Side-chain recognition between a minibinder and GMP synthase

A lone tryptophan, set on a strand among tyrosines and histidines, marked the binding site on the glutamine amidotransferase type-1 domain of Aspergillus fumigatus GMP synthase. Variants of a 90-residue helical minibinder were ranked against this target, each made from and compared with the best design so far, the current lead. Every structure and binding outcome was computed, not measured.

Target sequence: TILTLDFGSQYTHLITRRLREIGVYSEMLPCTQKLADLPFKPKGIILSGGPYSVYEDGAPHADPAVFELGVPVLGICYGLQEIAYRLGKDNVVAGTAREYGHADLNAQRLDNQGHVDKLFAGLEEHVKVWMSHGDKLVKLPEGFHTIATTANSEYAGIAHETKPVYGIQFHPEVTHTPDGAKLLRNFAVDICGANPN

Starting binder: GRRGRGYSRRFLNMLADAGFVYFVTGDEEYLERFFEELYREVPDKEAVDEIYELFQRYVERVKREPNPLSPEFSERIMRDLVRDLIDLLL

Backbone model:
């Protein structure tokens, strides 16, 4: 089971739809869900996007246990920003305008042998992604490295050095990110070990 | 609405995202549920009526489009919607 914590994105139900399409069982619960109260053990956790800015009063924040449970975590848009913000309040800033549209994503080569991160396995080096954000990362959170960039988002994809914690600024759950389903499969199946039907 | 024309960027982003979900799925029932919630939660019902009328114009535009799921159409319609929402709410 993959647990999706809903931070209020209108896109969150598309995450569930994409996971269902690859045969992976998932549960969507409010972002306020305490992990100690879960009636099941998730194989991985997705932090959805949302309309909030992580730095504003009243913004929702994930239960810290999310990062202590020992299962993989993927933060999408707001979820990426939440991961970064909890590690440094100056990691996330307001952009000058909300970005809507396609961007060319560079799935970064990590060594001389051309390896890409597991999250991007099987994707080409340059892929089209859909952006929908006003805030962005301006610093790499401590312990993370960059795994993908766009012209307007230097930290469009990040991964932790030793833990299976990932963040992406673009939306893999929408059809306008053509390779998004493959990315979600890489996370849910290959990284989390959630077996498809 | 909380303060006159002071709708938050969060509110505008939520509206834009709801529009996008509709544009990429064609799910009219989703949009109906979204507006039911909006009418319940937003005190300024006249503003909600204006937002609803705006969205209905976009619903009609999608229905006329021969290729509504194309990336080019979606990008154009999203930019147009965001511009109109800014003009309406700000």
């Amino acid at each position: 089971t993959i647990l999706t914590l809903d931070f209020g994105s209108q896109y969150t139900h598309l995450i569930t739809r994409r996971l269902r399409e690859i045969g992976v069982y998932s549960e969507m619960l409010p972002c306020t869900q305490k992990l100690a109260d879960l009636p099941f053990k998730p194989k991985g956790i997705i932090l959805s996007g949302g309309p909030y800015s992580v730095y504003e009063d009243g913004a929702p924040h994930a239960d810290p246990a999310v990062f202590e449970l020992g299962v993989p975590v993927l933060g999408i848009c707001y979820g990426l920003q939440e991961i970064a913000y909890r590690l440094g309040k100056d990691n996330v800033v307001a952009g000058t305008a909300r970005e809507y549209g396609h961007a060319d994503l560079n799935a970064q080569r990590l060594d001389n042998q051309g390896h890409v991160d597991k999250l991007f396995a099987g994707l080409e080096e340059h892929v089209k992604v859909w952006m929908s954000h006003g805030d962005k990362l301006v610093k790499l959170p401590e312990g993370f490295h960059t795994i993908a960039t766009t012209a307007n988002s230097e930290y469009a994809g990040i991964a932790h050095e030793t833990k299976p914690v990932y963040g992406i600024q673009f939306h893999p759950e929408v059809t306008h990110t053509p390779d998004g389903a493959k990315l979600l499969r890489n996370f849910a199946v290959d990284i989390c070990g959630a077996n498809p039907n | 609405g909380r303060r006159g024309r002071g709708y938050s960027r969060r509110f505008l982003n939520m509206l834009a995202d709801a529009g996008f979900v509709y544009f990429v799925t064609g799910d009219e029932e989703y949009l109906e549920r979204f507006f039911e919630e909006l009418y319940r939660e937003v005190p300024d019902k006249e503003a909600v009526d204006e937002i609803y009328e705006l969205f209905q114009r976009y619903v009609e535009r999608v229905k006329r489009e021969p290729n509504p799921l194309s990336p080019e159409f979606s990008e154009r319609i999203m930019r147009d919607l965001v511009r109109d929402l800014i003009d309406l709410l700000l």

The starting binder met the target mainly through helices 1 and 4. On helix 1, Phe20 lay against the target's Tyr11, Trp130, Val174 and His176, while Asp17 formed a salt bridge with target Arg98. Helix 4 covered the target strand from Tyr100 to His102, and helix 2 brought Tyr30 and Phe34 to target Gln10.

Mutant 1. Swapping Ala16 to Gly and Glu75 to Asp probably reduced predicted binding. Ala16 on helix 1 had touched target Tyr100, and Glu75 on helix 4 had rested against target Gly101 and Trp130. The mutant could not be placed reliably. Shorter side chains and the poor helix propensity of glycine were plausible costs, but the two swaps could not be judged separately.

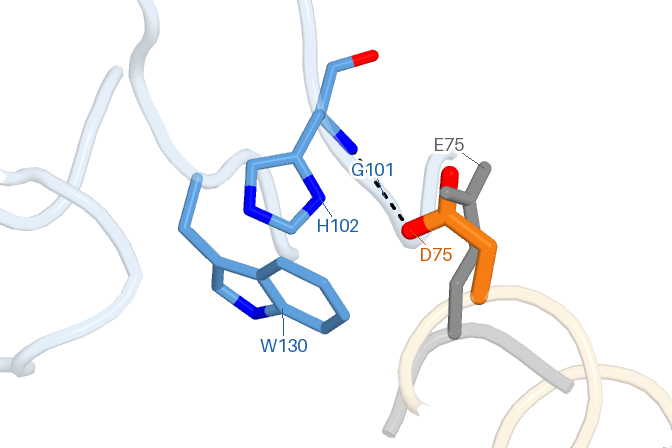
Glu75 to Asp near target Gly101, His102 and Trp130, with the old side chain gray, the new one orange and target residues blue. In every panel, a dashed line is a polar contact in that particular model; the description keeps to bonds found in a majority of the models.

Mutant 2. Ala16 to Trp was predicted to leave binding about unchanged. A large indole replaced the methyl group beside target Tyr100, but the modelled complex was too uncertain to show where the ring went. The starting design remained the lead.

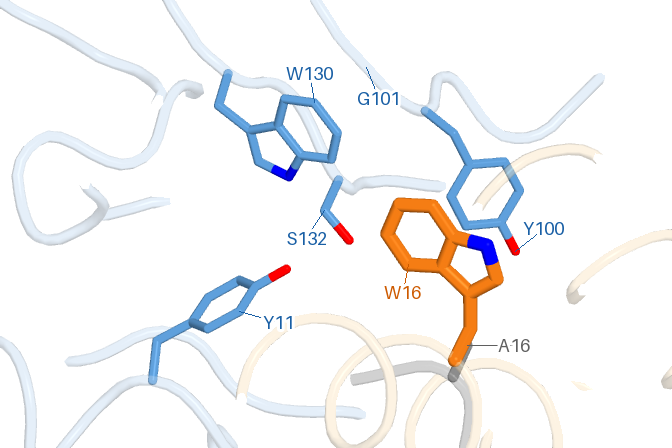
Ala16 to Trp, with target Tyr11, Tyr100 and Trp130.

Mutant 3. With Phe20 to Met and Val82 to Leu, computed affinity was similar to that of the current lead. Phe20 had occupied the largely aromatic patch around target Trp130, and Val82 on helix 4 had met target Tyr100. Both swaps preserved hydrophobic character, which may explain the tolerance, although the new contacts were unresolved. Neither was kept.

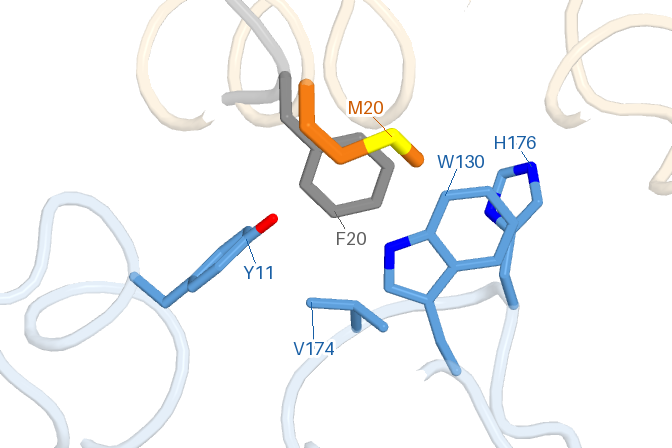
Phe20 to Met among target Tyr11, Trp130, Val174 and His176.

Mutant 4. Modelled engagement of the target intensified with Arg10 to Ala. This helix 1 position gave up a salt bridge to target Glu56 but stayed against target Pro51 and Tyr52. Binder Asn13 gained contact with that proline and a hydrogen bond to its backbone. The small side chain may have let the helix settle against the loop, outweighing the lost ion pair. This mutant became the current lead.

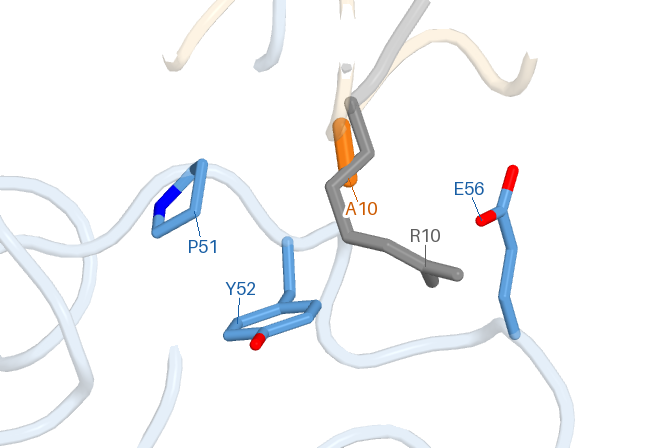
Arg10 to Ala beside target Pro51, Tyr52 and Glu56.

Mutant 5. Together, Arg9 to Tyr, Val24 to Asp and Pro71 to Glu were an improvement in predicted binding. On helix 1, Val24 had touched only target His176. Asp24 lay along the target loop from Val174 to His176, hydrogen-bonding to the backbone and side chains of Thr175 and His176, as suits a carboxylate among hydrogen-bond donors. On helix 4, Glu71 kept the contact with target His102 and added a salt bridge to target Lys128. Tyr9 made no lasting contact, whereas Arg9 had bonded to target Ser53, Tyr55 and Asp135. The gains presumably exceeded that loss, though no swap could be credited alone. All three were carried forward.

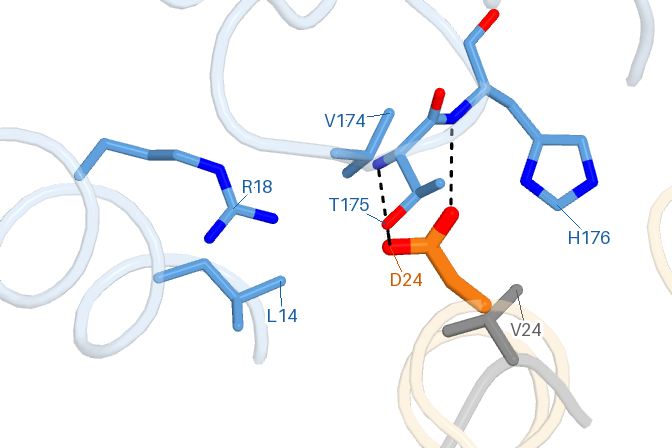
Val24 to Asp, with target Val174, Thr175 and His176.

Mutant 6. After Leu69 to Met and Glu75 to Asn, modelled binding moved upward. In a binder loop, Met69 settled against target His176, which leucine had only grazed. Asn75 gave up the glutamate's contacts with target Gly101 and Trp130, kept its hydrogen bond to the backbone of target His102, and added one to that side chain. Closer packing or the removal of a charge could have helped. Both swaps entered the current lead.

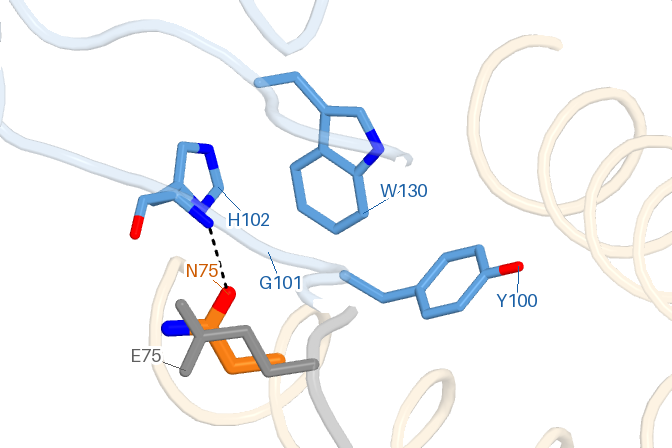
Glu75 to Asn near target Tyr100, Gly101, His102 and Trp130.

Mutant 7. Swapping Phe23 to Gln and Asp24 to His greatly reduced predicted binding. On helix 1, Phe23 had merely brushed target His176, whereas Asp24 had held a hydrogen-bond network with target Thr175 and His176. Disruption of that network seemed the likelier cause, but the swaps came together and gave no dependable structure. The lead stood.

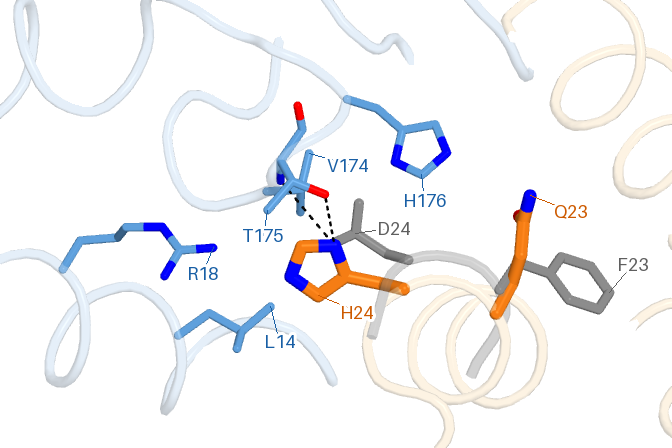
Asp24 to His and Phe23 to Gln, with target Val174, Thr175 and His176.

Mutant 8. Ala18 to Ile, Phe20 to Leu and Asp24 to His were predicted to weaken binding severely. Ala18 had lain at the fringe of target Gln10, while the other two positions had supplied helix 1 with aromatic packing and hydrogen bonds around target His176. The new arrangement was uncertain, and nothing was kept. Histidine at position 24, shared with mutant 7, again came under suspicion.

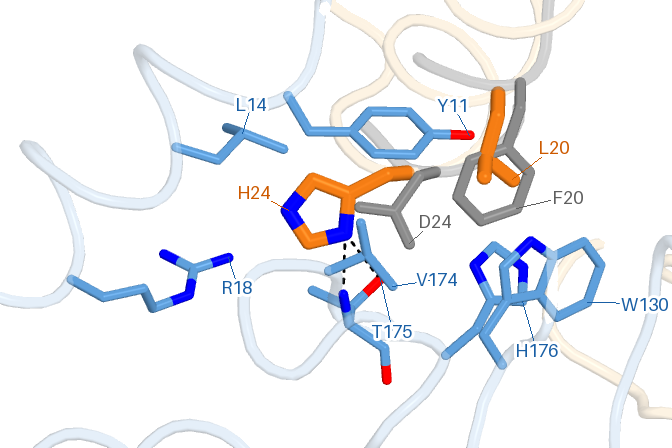
Asp24 to His and Phe20 to Leu, with target Tyr11, Trp130, Thr175 and His176.

Mutant 9. With Ala10 to Gly, Tyr22 to Trp and Glu28 to Asp, computed affinity was lower than the current lead's. Gly10 lost target Tyr52 and scarcely reached target Pro51. Binder positions 22 and 28, on helices 1 and 2, had no stable target contact before or after. The alanine methyl probably served both packing and helix stability, although indirect effects of the other swaps remained possible. All three were dropped.

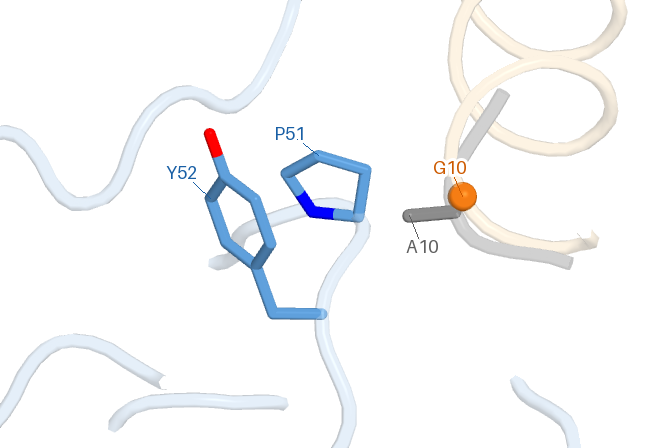
Ala10 to Gly beside target Pro51 and Tyr52.

Mutant 10. Modelled engagement waned with Tyr9 to Trp, Phe20 to Met and Asp24 to Tyr, all on helix 1. Trp9 leaned on target Arg98, but Met20 retained only Trp130 among the phenylalanine's target partners. Tyr24 touched target His176 without any of the aspartate's hydrogen bonds. The added contact apparently could not repay these losses, and the lead was retained.

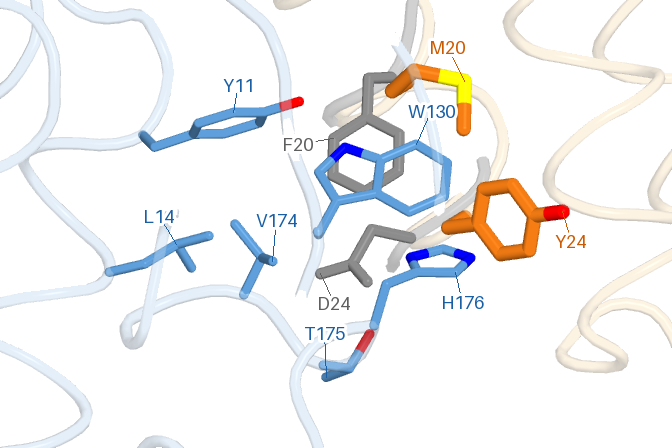
Asp24 to Tyr and Phe20 to Met, with target Tyr11, Trp130, Thr175 and His176.

Mutant 11. Ala10 to Trp with Phe20 to Thr was a large step backward in predicted binding. Despite its size, Trp10 held target Pro51 but not Tyr52. Thr20 stayed against target Tyr11 and Trp130 and hydrogen-bonded to the tyrosine, but no longer reached target Val174 or His176. Excess bulk at one position, a small polar group at the other, or both could have been responsible. Neither swap was adopted.

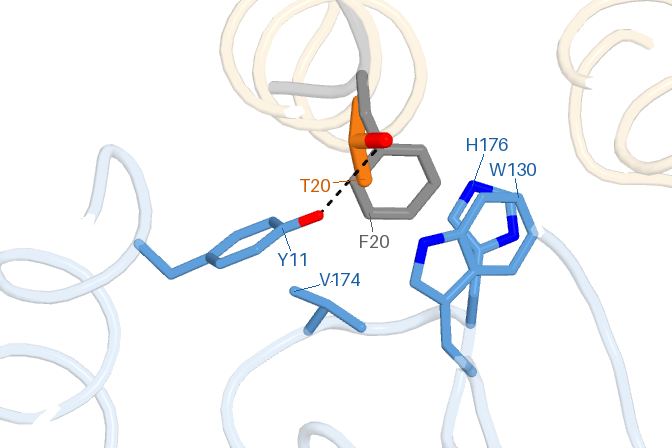
Phe20 to Thr among target Tyr11, Trp130, Val174 and His176.

Mutant 12. After Asn75 to Tyr, modelled binding moved neither up nor down appreciably. The helix 4 residue lost its hydrogen bonds to target His102 and only skimmed target Tyr100, while binder Tyr9 gained contacts with target Thr96 and Ala97. Either those bonds were worth little or changes elsewhere compensated. Asn75 stayed in the current lead.

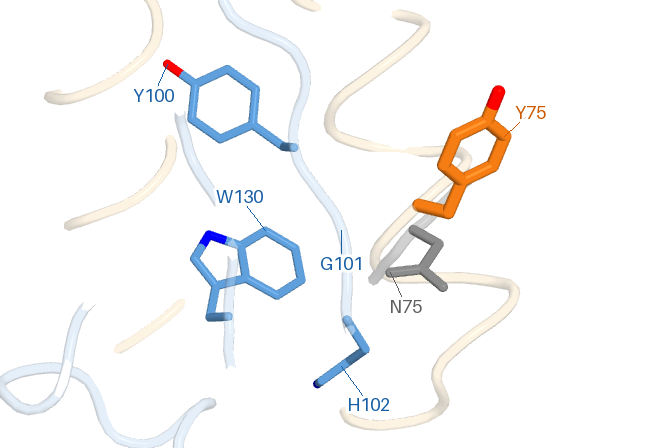
Asn75 to Tyr near target Tyr100, Gly101, His102 and Trp130.

Mutant 13. Swapping Phe34 to Leu reduced predicted binding. The ring on helix 2 had rested against target Gln10, which leucine hardly reached. Binder Ala18 gained contact with the same glutamine, evidently without making up the difference. The reach and flat face of phenylalanine appeared to matter, and it was retained.

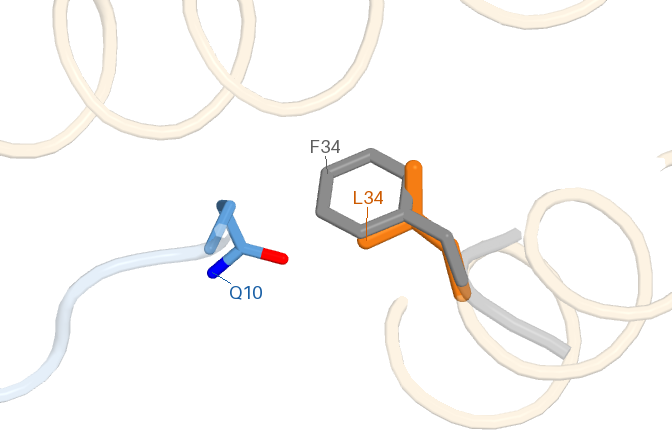
Phe34 to Leu beside target Gln10.

Mutant 14. Asp17 to Asn was predicted to weaken binding. The amide on helix 1 kept the contacts with target Gln10 and Tyr11 and the hydrogen bonds to target Tyr11 and Ser132, so its own contacts did not explain the result. A charged acceptor may have made stronger bonds. Elsewhere, binder Phe34 lost target Gln10, and the backbone of binder Asp24 lost its bond to target Thr175. The swap was dropped.

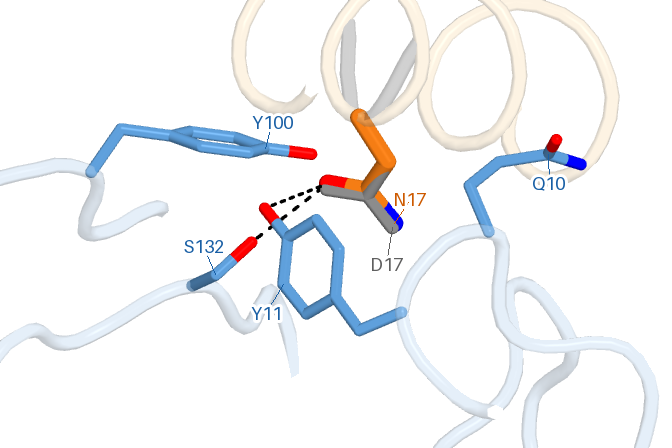
Asp17 to Asn, with target Gln10, Tyr11, Tyr100 and Ser132.

Mutant 15. With Asn75 to Asp, computed affinity was lower than the current lead's. Aspartate preserved the hydrogen bonds to target His102 and added contact with target Gly101, while binder Asp24 lost part of its network with target Thr175 and His176. Since neutral tyrosine had been tolerated here and glutamate had been replaced in an improved mutant, negative charge was the likely liability. The lead kept Asn75.

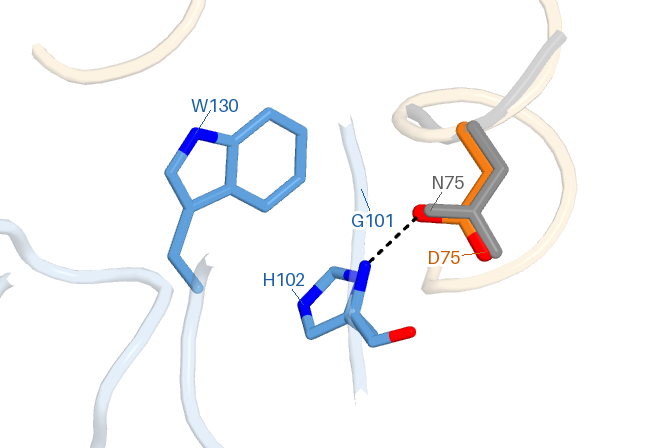
Asn75 to Asp near target Gly101, His102 and Trp130.

The best design overall was mutant 6, whose predicted binding was far better than that of the start and whose interface was modelled with confidence. It carried Arg9 to Tyr, Arg10 to Ala, Val24 to Asp, Leu69 to Met, Pro71 to Glu and Glu75 to Asn.

Final binder: GRRGRGYSYAFLNMLADAGFVYFDTGDEEYLERFFEELYREVPDKEAVDEIYELFQRYVERVKREPNPMSEEFSNRIMRDLVRDLIDLLL

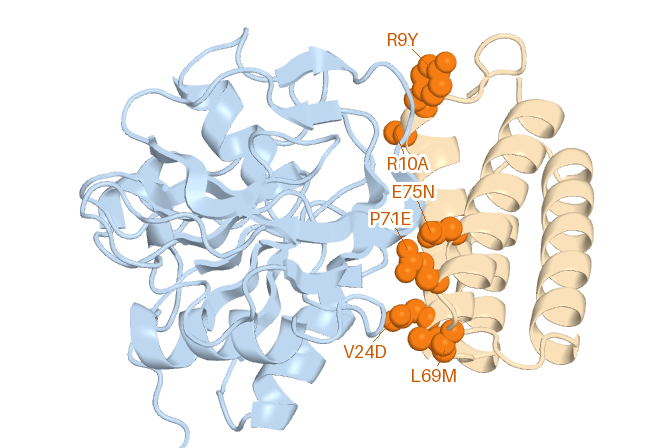
The final complex, with the target pale blue, the binder pale orange and the side chains that differ from the start as orange spheres.

The predictions favored a binder whose helix 1 carried most of the interface. That meant a small alanine at position 10 against target Pro51 and Tyr52, an aspartate at 17 bonded to target Tyr11 and Ser132, a phenylalanine at 20 across the patch around target Trp130, and an aspartate at 24 against target Thr175 and His176. On helix 2 they favored phenylalanine at 34 against target Gln10, and on helix 4 a neutral residue at 75 beside target His102. The preferences at 10, 17, 34 and 75 rested on single swaps. Those at 20 and 24 were inferred from combinations, as were methionine at 69 near target His176 and glutamate at 71 opposite target Lys128.

The predictions argued against arginine at binder position 10, asparagine at 17, leucine at 34 and aspartate at 75. Less directly, they disfavored glycine or tryptophan at 10, leucine or threonine at 20, and histidine or tyrosine at 24, while the evidence on methionine at 20 was mixed. Negative charge was favored only in particular places: the same carboxylate that suited position 17 was best avoided at 75.